Side-chain replacements in an antibody Fv modeled against a MarR family regulator

Target, a MarR family transcriptional regulator from Actinomycetota (possibly a single domain): MTIASNTFGTALIGQTEKALNAILERQLAGTGVTEPQWVTLTLAVVGGGDLDRDELVGRVGAATRFSPAAVRERIGELSAAGLLRDGGDGRIQVTDEGRARFTQVRAAIGPITERLWGDLPVEDLAAAGRVLAVVLDRAHGELADA

Starting Fv, heavy and light variable domains: VH: QVQLKESGPGLVAPSQSLSITCTVSGFSVSDHSFNWVRQPPGKGLEWLGMIFLRGNTSYNSALKSRLSISKDNSKSQVFLKMNSLHTDDTARYYCARMDNGGLDYWGQGTTLTVSS VL: DIQMTQSPASLSASVGETVTITCRASGNIDFNLAWYQQKQGKSPQLLVYYIVALADGVPSRFSGSGSGTQYSLKINSLQPEDFGSYYCQHSTYPHSTFGGGTKLEIK

Residues are numbered sequentially along each chain. Antibody residues are labeled heavy or light, and all others belong to the target. In the starting model, the light chain's first two CDR loops cover a mostly helical patch that includes V45, V46, F102, T103 and R106, while its third reaches V122 and L125. The heavy chain's second CDR lies along E114, R115 and the loop around D119, and its third touches A107.

All structures here are computed, so every effect on binding is a prediction and not a measurement. Each round modifies the template, meaning the best design up to that point.

Round 1 makes light Y50T in CDR-L2, where the tyrosine rests against F102 and R106. The result is a large predicted loss. The variant has no reliable pose, so its contacts are unknown. An aromatic ring can pack against both a phenylalanine and the flat end of an arginine, and threonine is probably too short to span them.

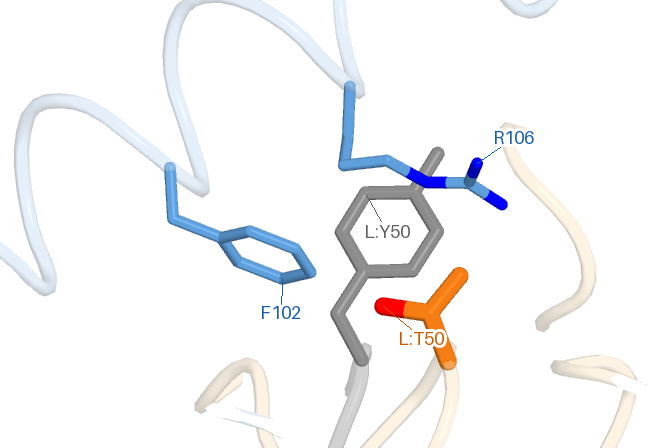
Light Y50T beside target F102 and R106, with the old side chain gray, the new one orange and target residues blue. In every panel, a dashed line is a polar contact in that particular model; some don't hold up in repeat predictions, and the text doesn't count them.

Round 2 introduces heavy R54Q in CDR-H2. The arginine lies against R115 and D119 and forms a salt bridge with the latter. Predicted binding is weaker, and the model cannot place the variant with confidence. Glutamine is polar but shorter and neutral, so the missing charge pair with D119 is a plausible cause.

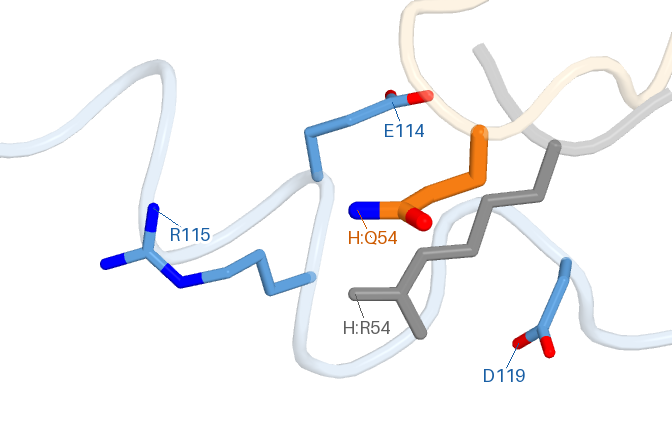
Heavy R54Q with target E114, R115 and D119.

Round 3 combines light D30Q/Y50R. The CDR-L1 aspartate has no consistent target contact, while the tyrosine again starts on F102 and R106. Predicted binding is much weaker, with no dependable pose. Arginine at light 50 removes the ring and could repel R106, although the effect of light D30Q cannot be separated out.

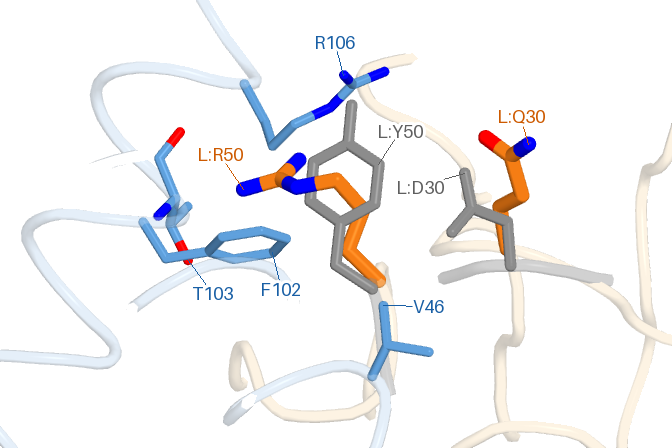
Light D30Q/Y50R, overlaid on the template's pose, with target V46, F102, T103 and R106.

Round 4 tests light Y50S, exchanging the ring over F102 and R106 for a small polar side chain. A large predicted loss follows, and the pose is again uncertain. Serine and threonine both retain a hydroxyl, so that group alone does not stand in for tyrosine. All three variants at this position point to a need for the ring's reach and packing surface.

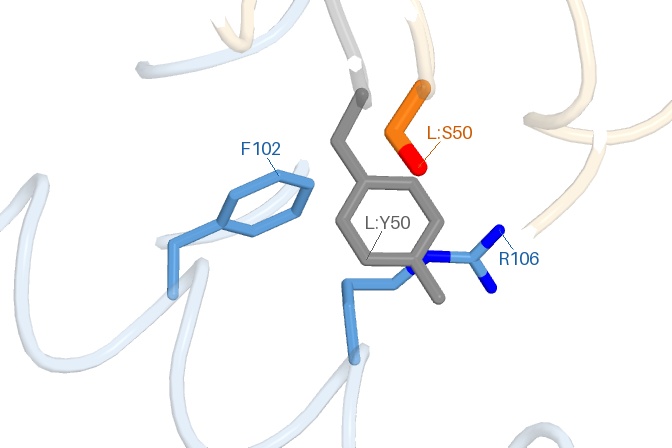
Light Y50S with target F102 and R106.

Round 5 pairs heavy S33G with light F31L. The CDR-H1 serine only grazes E114, whereas the CDR-L1 phenylalanine contacts T42, V46, F102 and R106. The pair gives a predicted loss and no trustworthy pose. Leucine may fit this patch less well, or glycine may loosen the heavy loop, and the round cannot distinguish between them.

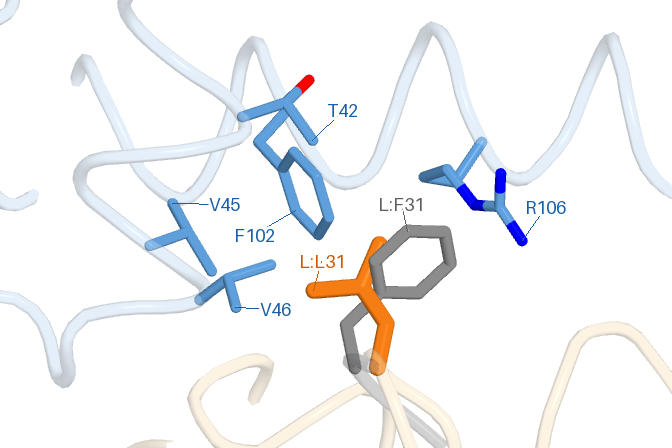
Light F31L with target T42, V45, V46, F102 and R106.

Round 6 makes light V52F at a CDR-L2 valine that touches V45. Predicted binding is stronger, and the variant becomes the template. The phenylalanine keeps V45 and extends to R99 and F102, while light F31 loses contact with T42. The larger ring probably fills space that valine leaves open, covering nonpolar surface between two target helices.

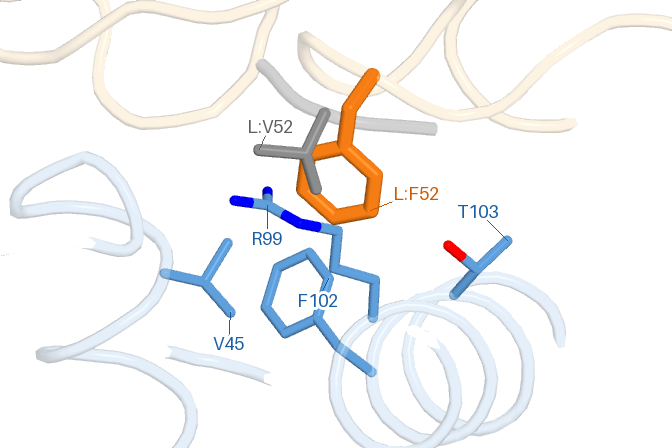
Light V52F with target V45, R99, F102 and T103.

Round 7 introduces light P94Q in CDR-L3, where the proline sits against V122. This yields a predicted gain and is carried forward. Glutamine still contacts V122, and the clearer change is next door: light Y93 leaves L125, packs against W117 and hydrogen-bonds to T113. Removing proline's backbone constraint may let the loop seat that tyrosine better.

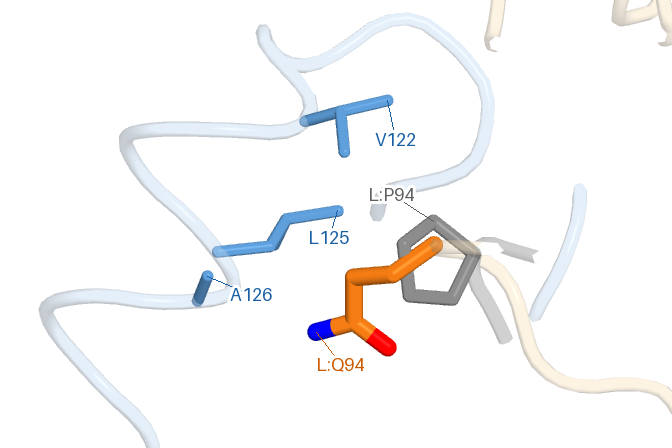
Light P94Q with target V122, L125 and A126.

Round 8 joins heavy S58W to light D30Y. Both original residues are peripheral, the CDR-H2 serine brushing V122 and the aspartate brushing V46. Predicted binding is weaker, so the template stands. The tryptophan does pack on V122, while the tyrosine remains marginal at V46. These contacts do not explain the loss, though removing a negative charge in the vicinity of R106 could contribute.

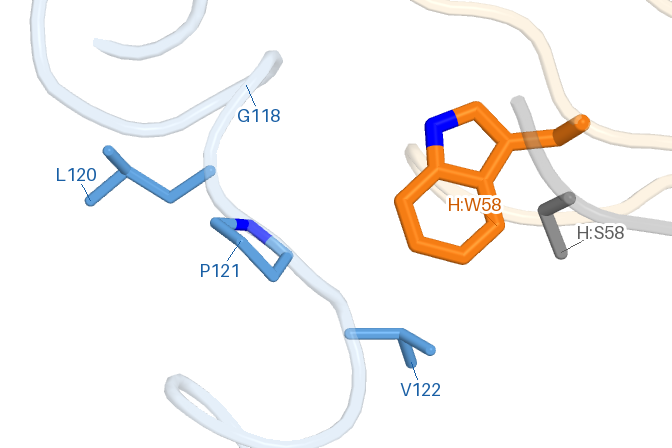
Heavy S58W with target G118, L120, P121 and V122.

Round 9 combines heavy F52P with light Y49W. The CDR-H2 phenylalanine covers E114 and G118, and the framework tyrosine contacts T103. The outcome is a predicted loss. The tryptophan adds A107 to its contacts, light F31 picks up V46 and light Y93 picks up G118, but the proline makes no lasting contact. Heavy R54 loses its salt bridge and sits near the like-charged R115, and heavy N56 loses both D119 and a hydrogen bond to the L120 backbone. Disruption of CDR-H2 by proline is the likeliest reading, though neither replacement is tested alone.

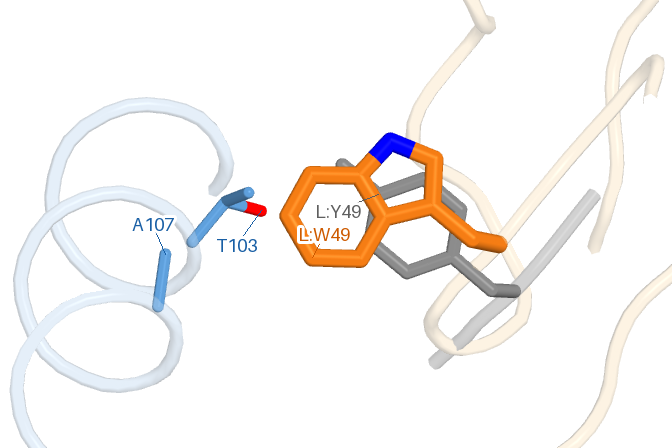
Light Y49W with target T103 and A107.

Round 10 makes light F52K, replacing the ring that contacts V45, R99 and F102. Predicted binding is far weaker, and no reliable pose emerges. Lysine would put a positive charge near R99 and against nonpolar side chains. Taken with the valine and phenylalanine results, this suggests that the position needs hydrophobic bulk and that length alone is insufficient.

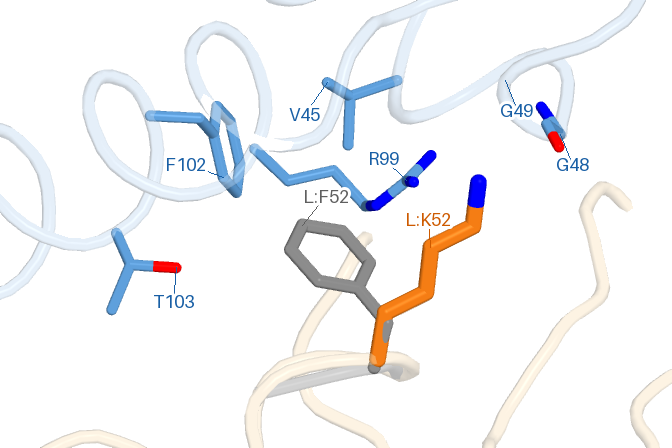
Light F52K, overlaid on the template's pose, with target V45, G48, G49, R99, F102 and T103.

Round 11 pairs heavy N56A with light F31V. The CDR-H2 asparagine contacts D119 and hydrogen-bonds to the L120 backbone, and the phenylalanine now lies on F102 and R106. Together they produce a predicted gain, and both enter the template. Alanine keeps D119 without the hydrogen bond, and valine keeps only F102. Elsewhere, light Y50 gains T103 and light Y93 gains G118. Smaller side chains may allow these neighbors to settle closer, but neither replacement can be credited separately. Light 31 evidently need not be aromatic, so the loss in round 5 cannot simply be assigned to the missing ring.

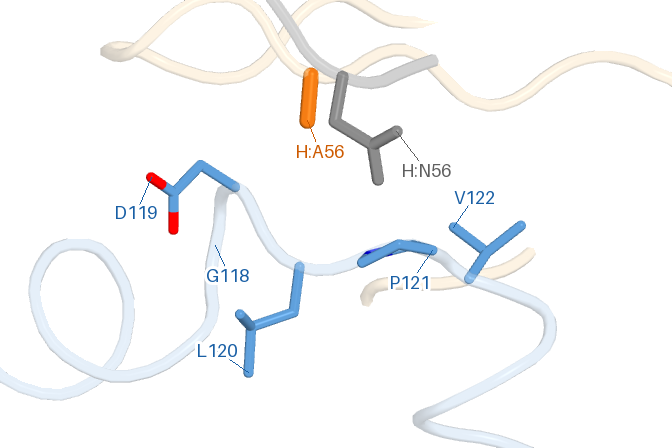
Heavy N56A with target G118, D119, L120, P121 and V122.

Round 12 introduces heavy L53Y with light N32Y. The CDR-H2 leucine packs on E114 and hydrogen-bonds to it through the backbone, while the CDR-L1 asparagine scarcely meets R106. Predicted binding is weaker, and neither is kept. Heavy Y53 contacts E114 and R115 but lacks the hydrogen bond, and light Y32 stays marginal. Light Y93 gains E114 as light Y50 loses T103. The added bulk may shift the interface enough to cost more than it contributes.

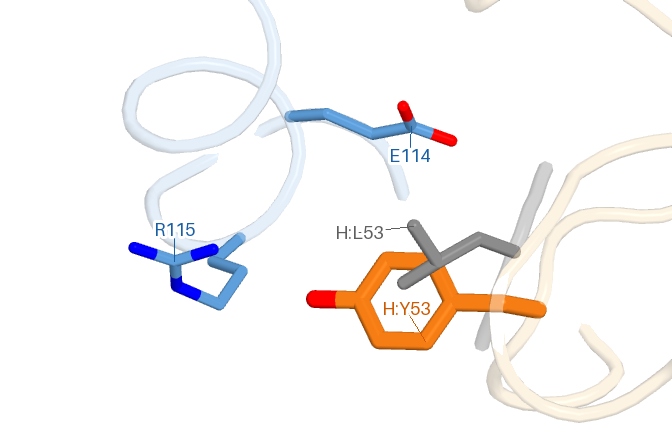
Heavy L53Y with target E114 and R115.

Round 13 combines heavy A56G with light I51Y. The alanine rests on D119, and the CDR-L2 isoleucine has no regular target contact. A predicted gain makes this variant the template. The tyrosine packs against V45 and G48 and hydrogen-bonds to the V45 backbone, and light V31 gains V46. Glycine only skims G118 and D119. The tyrosine's new contacts offer the more obvious explanation, but a contribution from glycine's flexibility cannot be excluded.

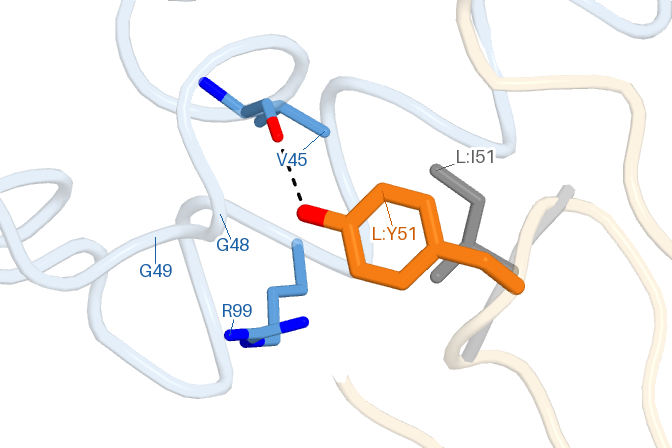
Light I51Y with target V45, G48, G49 and R99.

Round 14 makes light A53S at a CDR-L2 alanine that now barely reaches T103. Predicted binding is essentially unchanged, and the template is retained. Serine forms a hydrogen bond to T103, while light Y51 loses contact with G48. The two effects may cancel, and a hydrogen bond at an exposed edge often adds little because water can supply the same interaction.

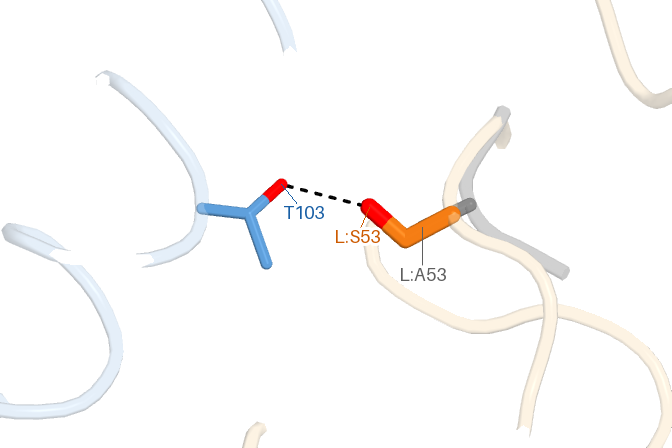
Light A53S with target T103.

The best design overall is the round 13 variant, which carries heavy N56G and light F31V/I51Y/V52F/P94Q relative to the start. Its predicted binding is much stronger than the starting Fv's, and its interface is modeled with confidence.

Final Fv: VH: QVQLKESGPGLVAPSQSLSITCTVSGFSVSDHSFNWVRQPPGKGLEWLGMIFLRGGTSYNSALKSRLSISKDNSKSQVFLKMNSLHTDDTARYYCARMDNGGLDYWGQGTTLTVSS VL: DIQMTQSPASLSASVGETVTITCRASGNIDVNLAWYQQKQGKSPQLLVYYYFALADGVPSRFSGSGSGTQYSLKINSLQPEDFGSYYCQHSTYQHSTFGGGTKLEIK

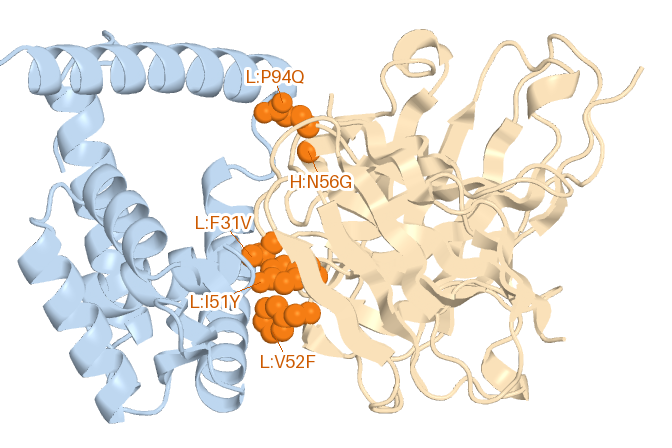
The final complex, with the target pale blue, the antibody pale orange and side chains that differ from the start as orange spheres.

The predictions favor a run of aromatic residues in CDR-L2: light Y50 over F102, T103 and R106, light Y51 against V45 and G48 with a backbone hydrogen bond, and light F52 between V45, R99 and F102. Beside them, a compact hydrophobic valine at light 31 is enough to cover V46 and F102. In CDR-L3, glutamine is favored over proline at light 94, where it finally contacts A126 while light Y93 packs on W117 and hydrogen-bonds to T113 and W117.

On the heavy chain, the predictions favor keeping heavy F52 and heavy L53 against E114, including the backbone hydrogen bond, and heavy R54 along R115 and D119, although its salt bridge is absent from the final model. Heavy 56 can be very small. The final model also pairs light D30 with R106 and heavy K64 with E123, but neither salt bridge is tested alone.

The clearest things to avoid are small polar residues at light 50 and positive charge in CDR-L2 near R99 or R106. Proline at heavy 52 and added aromatic bulk at heavy 53, heavy 58, light 30, light 32 or light 49 are also disfavored, with less certainty because each appears only in a paired replacement.